Mutating a nanobody against a UBC core domain

A tryptophan, the bulkiest of amino acids, sits on a strand near the start of the target, a UBC core domain-containing protein from Dikarya. The site spans this strand, nearby loops and a helix. Every structure and every verdict on binding here comes from computation, not measurement.

Target sequence: MTYWNGTILGPPHSNHANRIYSLSIECGPNYPDEPPKIKFISRVNLPCVDVNTGEVKPTEFHTLRDWKRSYTMETILLELRKEMALPANKKLGQPKEGTTF

Starting nanobody: QVQLQESGGGLVQAGGSLRLSCTTSGFTFSLDFVSWFRQAPGEEREFVGEIAWNGGSTRYADSVKGRFTISRDNAKNTFYLQMNSLKTEDTAVYYCARIFILKGRKGGGPPNPWGQGTQVTVSS

The predicted pose of the binder on its target:
């Protein structure tokens, strides 16, 4: 079991732009055969993120839903940033910057 | 632990050119991006542009498109921001940052994307 802190800079041309998102990542004993658990600490409005807890919901996020042992924590963070930039998501209203779950 | 260091700032006359460097250390990533930001006194930090680690894609803020070019030299672990046709409004401290940082919790304090930056001053 290993614990990691992550940050993501919100993508340009989106309502996430210029924001820094902090995340908590837990790699269980079966990682990388099983995906890690991912939780946003910084508040974000993103469909794959639980509105109350900040957990990235595996069933709502393709990288975790279709996990492959070749993926890395970097893969997850990059794909989360891409989620923020999707046309459906990039203009979603965002919580006050600096707030946390 | 990822460290980025900016350099190459200075004083330049409007219309001139300057090349900034962003040197990385201690890691190799194939999926990362490096972004350039700038901050003028009294203003919020603003996106300038970014480049994928593999060099395959770039994006720029509208205010610099056509004048600034981001490039990389993987052999030197260095990213460059080439700034041409500089204007007084380009005066700022320039920062490079990775679009994400990972740090093990046993490795100390929270990850900070920002270095000290490098000052660019454009005079008329």
């Amino acid at each position: 079991m290993t614990y990691w802190n992550g940050t993501i800079l919100g993508p340009p041309h989106s309502n996430h732009a210029n924001r820094i998102y902090s995340l908590s990542i837990e790699c269980g004993p079966n990682y990388p055969d099983e995906p890690p658990k991912i939780k946003f600490i910084s508040r974000v409005n993103l469909p794959c993120v639980d509105v109350n807890t900040g957990e990235v919901k595996p069933t709502e996020f393709h990288t975790l839903r279709d996990w492959k042992r070749s993926y890395t924590m970097e893969t997850i963070l990059l794909e989360l940033r891409k989620e923020m930039a999707l046309p459906a998501n990039k203009k979603l209203g965002q919580p006050k910057e600096g707030t946390t779950f | 632990q990822v460290q980025l260091q900016e350099s190459g700032g200075g004083l330049v006359q409007a219309g001139g050119s300057l090349r900034l460097s962003c040197t990385t250390s201690g890691f190799t990533f194939s999926l990362d991006f490096v972004s350039w930001f700038r901050q003028a006194p009294g203003e919020e930090r603003e996106f300038v542009g970014e480049i994928a680690w593999n060099g395959g894609s770039t994006r720029y803020a509208d205010s610099v498109k056509g004048r600034f070019t981001i490039s990389r030299d993987n052999a030197k672990n260095t990213f460059y921001l080439q700034m041409n046709s500089l204007k007084t409004e380009d005066t700022a401290v320039y920062y490079c940052a990775r679009i994400f940082i990972l740090k093990g919790r046993k490795g100390g304090g929270p990850p900070n994307p920002w270095g000290q930056g490098t000052q660019v001053t454009v005079s008329s």

Numbering runs sequentially along each chain, not by an antibody scheme. Initially, the binder's CDR3 loop pairs its backbone with target strand residues Y3, N5, T7 and L9, and rests side chains on the helix from M73 to R81. Each design mutates the baseline, the best design so far, and only improvements are carried forward.

Design 1 changes I to D at position 99, K to M at 103 and R to L at 105. The original residues hydrogen-bond to the backbone of target L9, N5 and Y3, respectively. The modelled interface deteriorates sharply, and no reliable pose emerges. Lost side-chain packing may contribute, but no single mutation can be blamed.

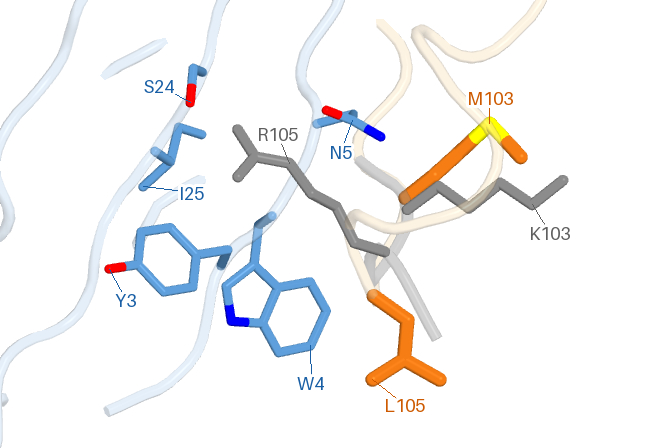
R to L at 105 and K to M at 103 near target Y3, N5 and S24, with old side chains gray, new ones orange and target residues blue. Only one of the repeated predictions is pictured each time, with dashes for its possible hydrogen bonds; the text goes by what most predictions agree on, which may be fewer bonds.

Design 2 changes F to L at position 100, where the ring lies against target I8, E74, L77 and L78. The mutation is predicted to be neutral. Leucine keeps L77 and L78, suggesting that this hydrophobic patch supplies the useful contact.

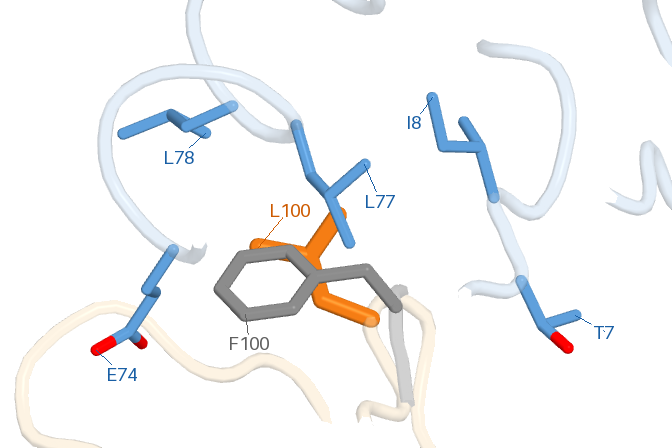
F to L at 100 beside target I8, E74, L77 and L78.

Design 3 combines E to V at position 50 in CDR2, I to W at 99 and R to H at 105. Binder E50 forms a salt bridge with target R81, I99 leans on that arginine, and R105 hydrogen-bonds to target Y3, N5 and S24. By the model, this design is far less likely to bind. It cannot be placed with confidence, and lost polar bonds or added bulk could be responsible.

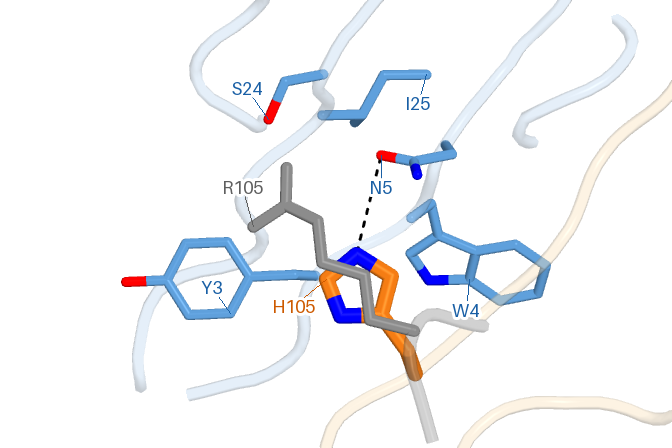
R to H at 105 near target Y3, N5 and S24.

Design 4 changes R to G at position 59, where the CDR2 arginine touches target P12 and approaches the similarly charged R81. The modelled interface is about as good as before. Glycine makes no lasting contact, and some CDR3 packing disappears, perhaps offsetting any relief from repulsion.

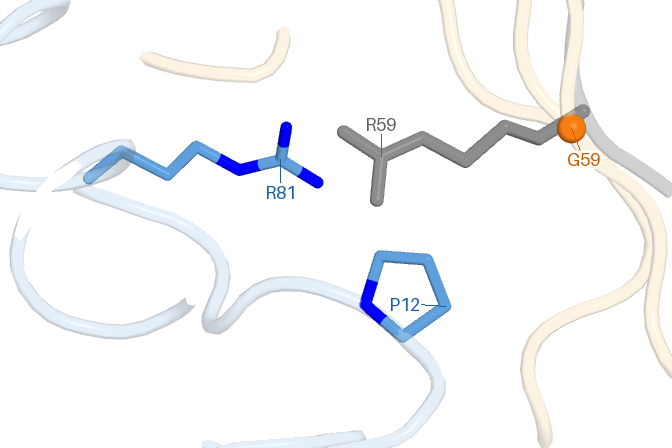
R to G at 59 beside target P12 and R81.

Design 5 changes K to V at position 103, whose backbone pairs with target N5. This is predicted to be strongly deleterious, leaving no dependable pose. Valine can make the same backbone bond and usually suits strands, so the contacts do not explain the loss.

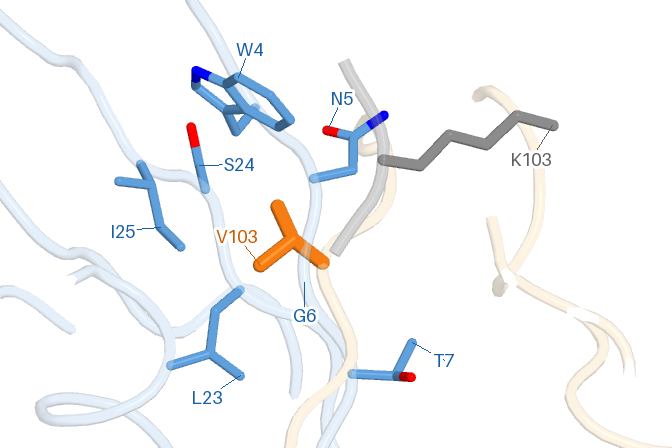
K to V at 103, overlaid on the earlier pose, near target W4, N5 and T7.

Design 6 changes G to L at position 104, where glycine only grazes target Y3 and W4. The modelled interface improves, making this the baseline. Leucine rests against W4, probably covering part of a nonpolar ring that glycine, with no side chain, leaves open.

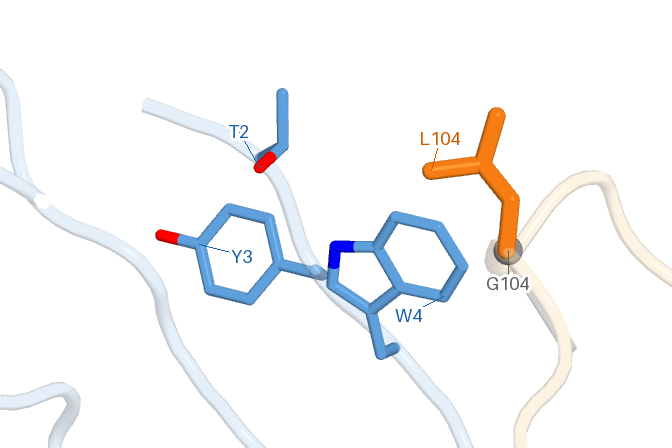
G to L at 104 beside target T2, Y3 and W4.

Design 7 combines F to I at position 33 in CDR1, I to M at 99 and K to L at 103. Binder F33 has no stable target contact, I99 meets target L9 and R81, and K103 pairs with N5. The combination is predicted to be deleterious. The backbone bonds survive, while binder F100 trades target E74 for R81, leaving no obvious cause.

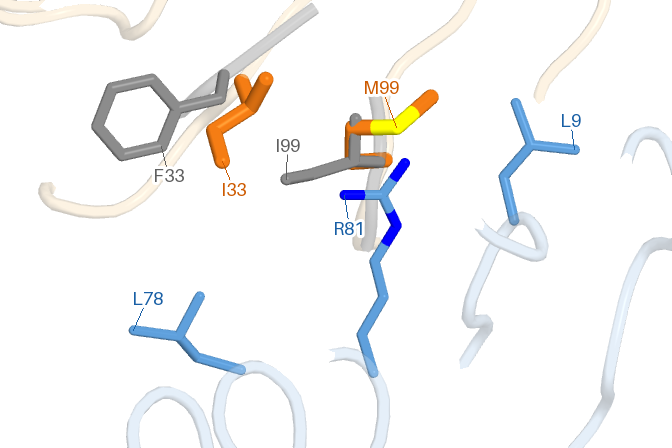
I to M at 99 and F to I at 33 near target L9, L78 and R81.

Design 8 changes L to V at position 102, which nestles against target M73, E74 and L77. The modelled interface deteriorates. Valine retains only L77 and is probably too short to cover the helix in this pose.

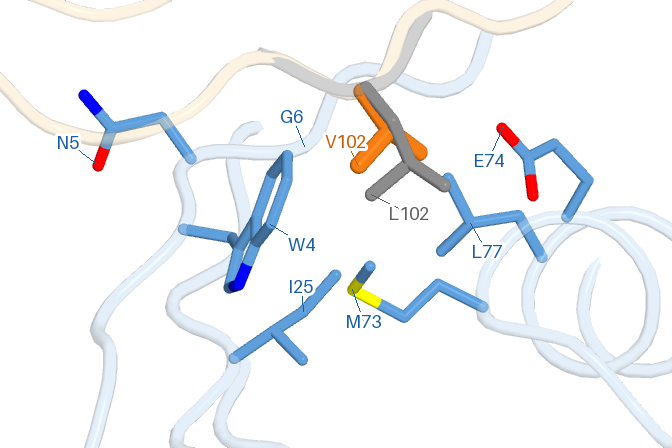
L to V at 102 beside target M73, E74 and L77.

Design 9 combines F to I at position 33, W to V at 53 in CDR2 and L to V at 102. Binder F33 lacks a steady partner, W53 touches target L78, and L102 covers M73, E74 and L77. The design is more likely to bind, by the model, and all three mutations enter the baseline. Binder I33 brushes target L78 and R81, V53 loses contact, and V102 skims W4 and N5, while framework F47 gains a hydrogen bond to target N18. CDR3 appears to have moved. Since V102 alone is unfavorable, one or both accompanying mutations presumably make the difference.

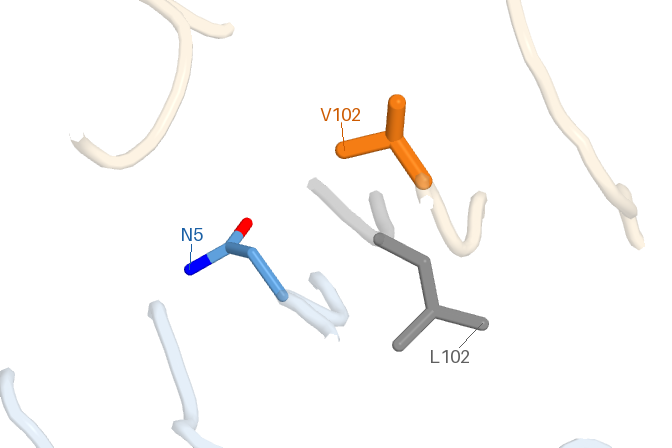
L to V at 102 near target N5, with the old binder overlaid on the new pose.

Design 10 changes I to L at positions 99 and 101, and K to P at 103. Binder I99 now rests on target R81, I101 lightly touches N5, G6 and L77, and K103 grazes W4. The modelled interface deteriorates greatly. Both leucines reach the target helix and proline meets W4, so added contact is no guarantee of improvement. Proline's constrained backbone may hinder strand pairing, but its effect is not isolated.

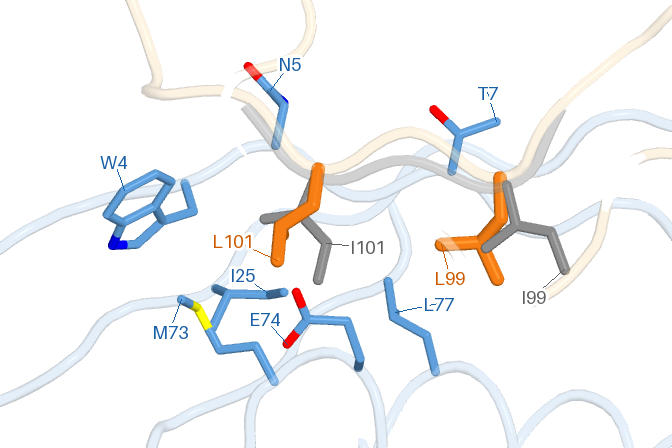
I to L at 99 and 101 near target W4, M73, E74 and L77.

Design 11 changes only I to L at position 101, which lies loosely by target N5, G6 and L77. By the model, binding becomes much less likely, although leucine reaches target M73, E74 and L77. Isoleucine branches close to the backbone and may better support an extended CDR3.

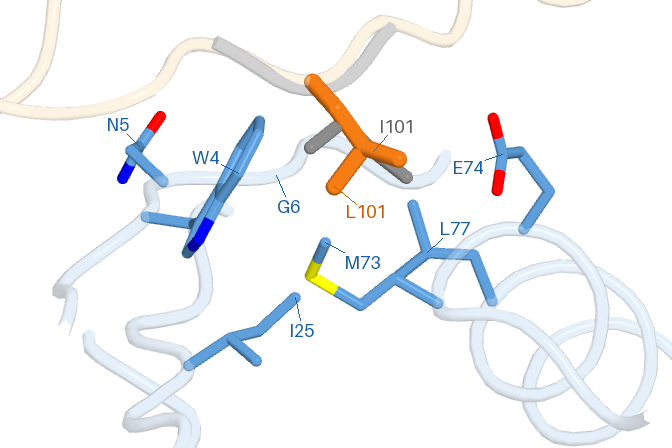
I to L at 101 beside target N5, M73, E74 and L77.

Design 12 changes F to G at position 100, now in only glancing contact with target T7 and L77. The mutation is predicted to be highly deleterious. Glycine pairs with the backbone of T7, but its flexibility may destabilize the loop.

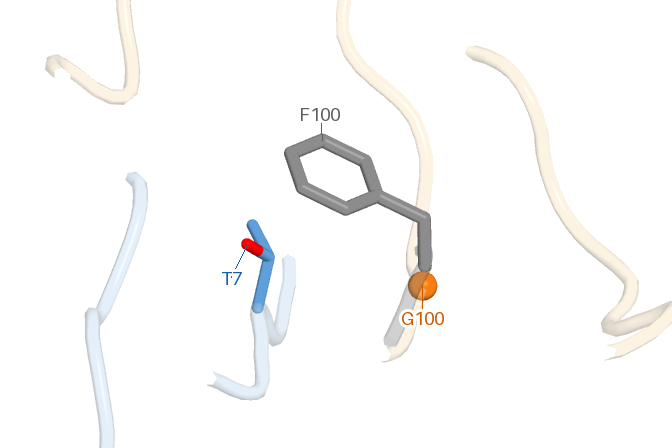
F to G at 100 beside target T7.

Design 13 changes T to F at position 28, a CDR1 residue with no persistent target contact. The modelled interface deteriorates severely. Phenylalanine finds no partner either, so the contacts leave this result unexplained.

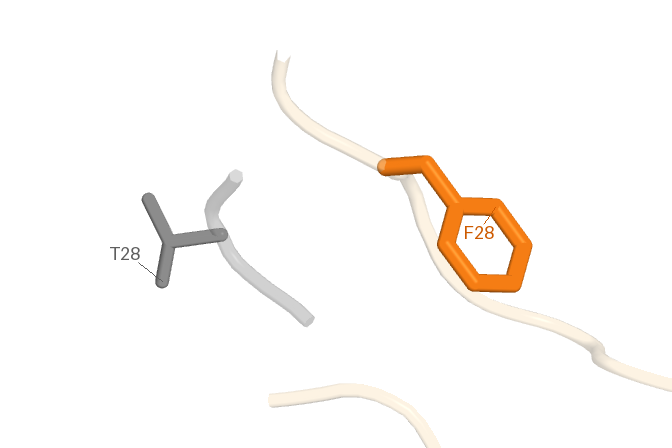
T to F at 28, with the old binder overlaid on the new pose and no target residue near enough to draw.

Design 14 changes I to M at position 99, where isoleucine leans on target R81. This is predicted to be beneficial and becomes the baseline. Methionine contacts target T7, I8, L9 and L77, while binder L31 and I33 gain packing on the helix. The long, flexible side chain probably fits between strand and helix. The same mutation is part of the unfavorable design 7, but with other companions and another baseline.

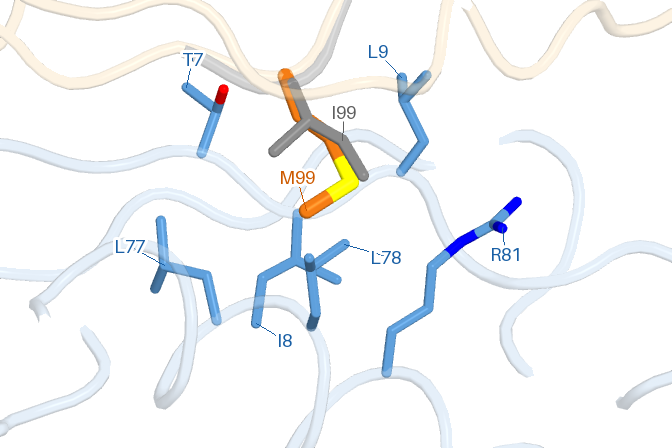
I to M at 99 among target T7, I8, L9, L77 and R81.

Design 15 combines M to V at position 99, V to L at 102 and K to D at 103. Binder M99 bridges strand and helix, V102 pairs with the backbone of target N5, and K103 lies against T2 and W4. The design is less likely to bind, by the model. The pose shifts: V99 pairs with target L9, D103 with N5, and L102 returns to the helix. This resembles the starting arrangement, and the loss of CDR1 contacts with target W4 and L77 may explain the decline.

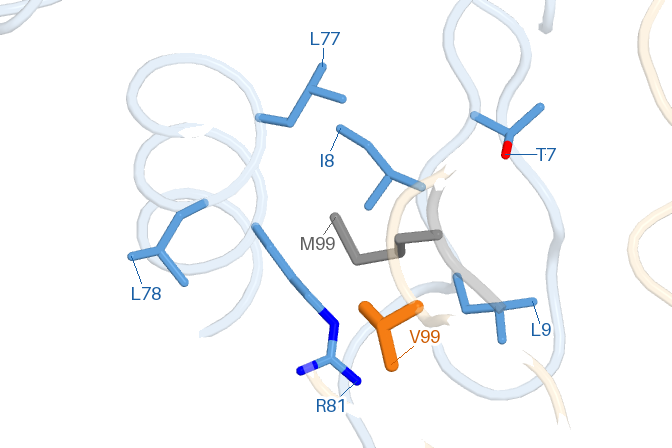
M to V at 99 near target L9, L77 and R81.

Design 16 changes only V to L at position 102, the backbone partner of target N5. The modelled interface deteriorates steeply. Leucine again settles on target M73, E74 and L77, the pose shifts, and CDR1 loses the same contacts. Leucine seems to favor the earlier alignment, which would explain why it suits the earlier baseline and not this one.

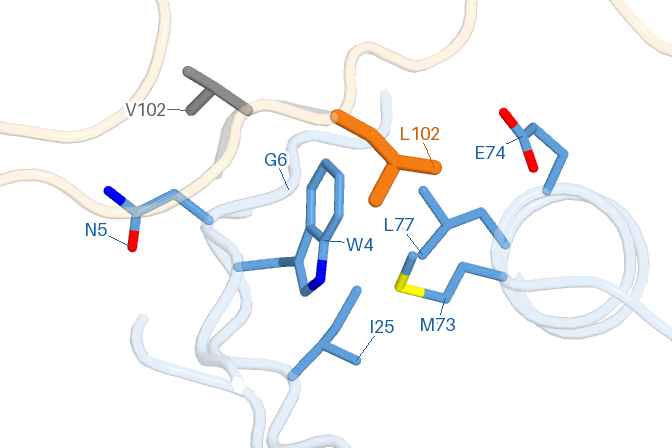
V to L at 102 near target N5, M73, E74 and L77.

Design 17 changes V to Y at position 102, where valine bonds to the backbone of target N5. The mutation is predicted to be deleterious. Tyrosine keeps that bond and adds packing and hydrogen bonding to N5, but binder P111 loses its contact there, perhaps crowded out by the ring.

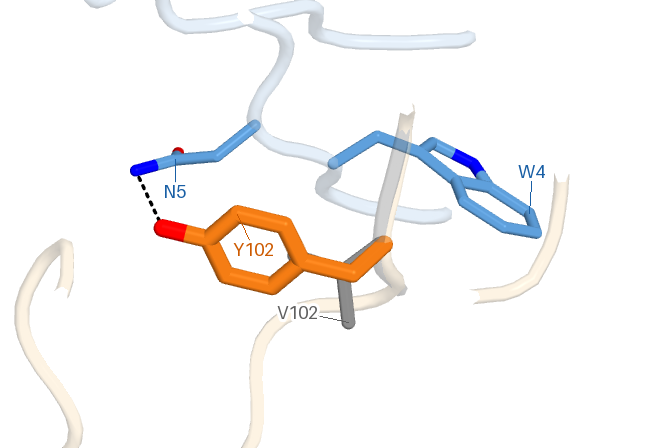
V to Y at 102 beside target W4 and N5.

The best overall is design 14, which by the model is far more likely to bind than the starting nanobody and has a confidently predicted interface. It carries F to I at 33, W to V at 53, I to M at 99, L to V at 102 and G to L at 104.

Final sequence: QVQLQESGGGLVQAGGSLRLSCTTSGFTFSLDIVSWFRQAPGEEREFVGEIAVNGGSTRYADSVKGRFTISRDNAKNTFYLQMNSLKTEDTAVYYCARMFIVKLRKGGGPPNPWGQGTQVTVSS

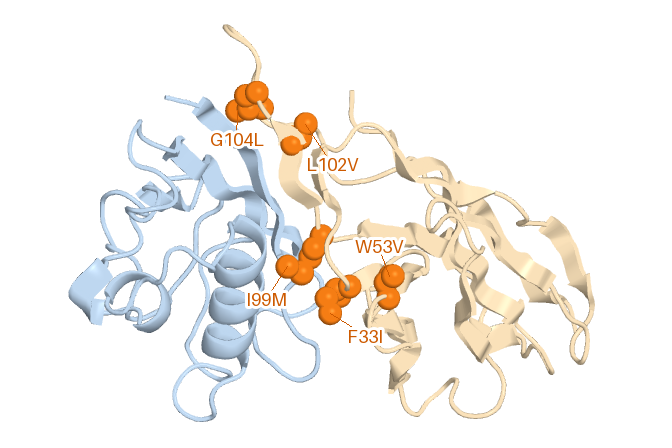
The final complex, with the target pale blue, the binder pale orange and side chains that differ from the start as orange spheres.

The predictions favor a binder that pairs with the target's strand and covers the nonpolar surfaces beside it. Binder F100, V102 and L104 make backbone bonds to target T7, N5 and Y3. The preferred side chains are a flexible methionine at 99 between strand and helix, isoleucine at 101 against W4 and the helix, a compact valine at 102, and lysine at 103 and leucine at 104 against W4. Binder T28 and F29 also flank that tryptophan, while E50 and R45 form salt bridges with target R81 and E97, though neither bridge is tested alone.

In this pose, the predictions argue against glycine at 100, leucine at 101, leucine or tyrosine at 102, and phenylalanine at 28. Every design that replaces K103 also fares worse. Even conservative swaps in CDR3 need care, because they can change how the whole loop lies along the target.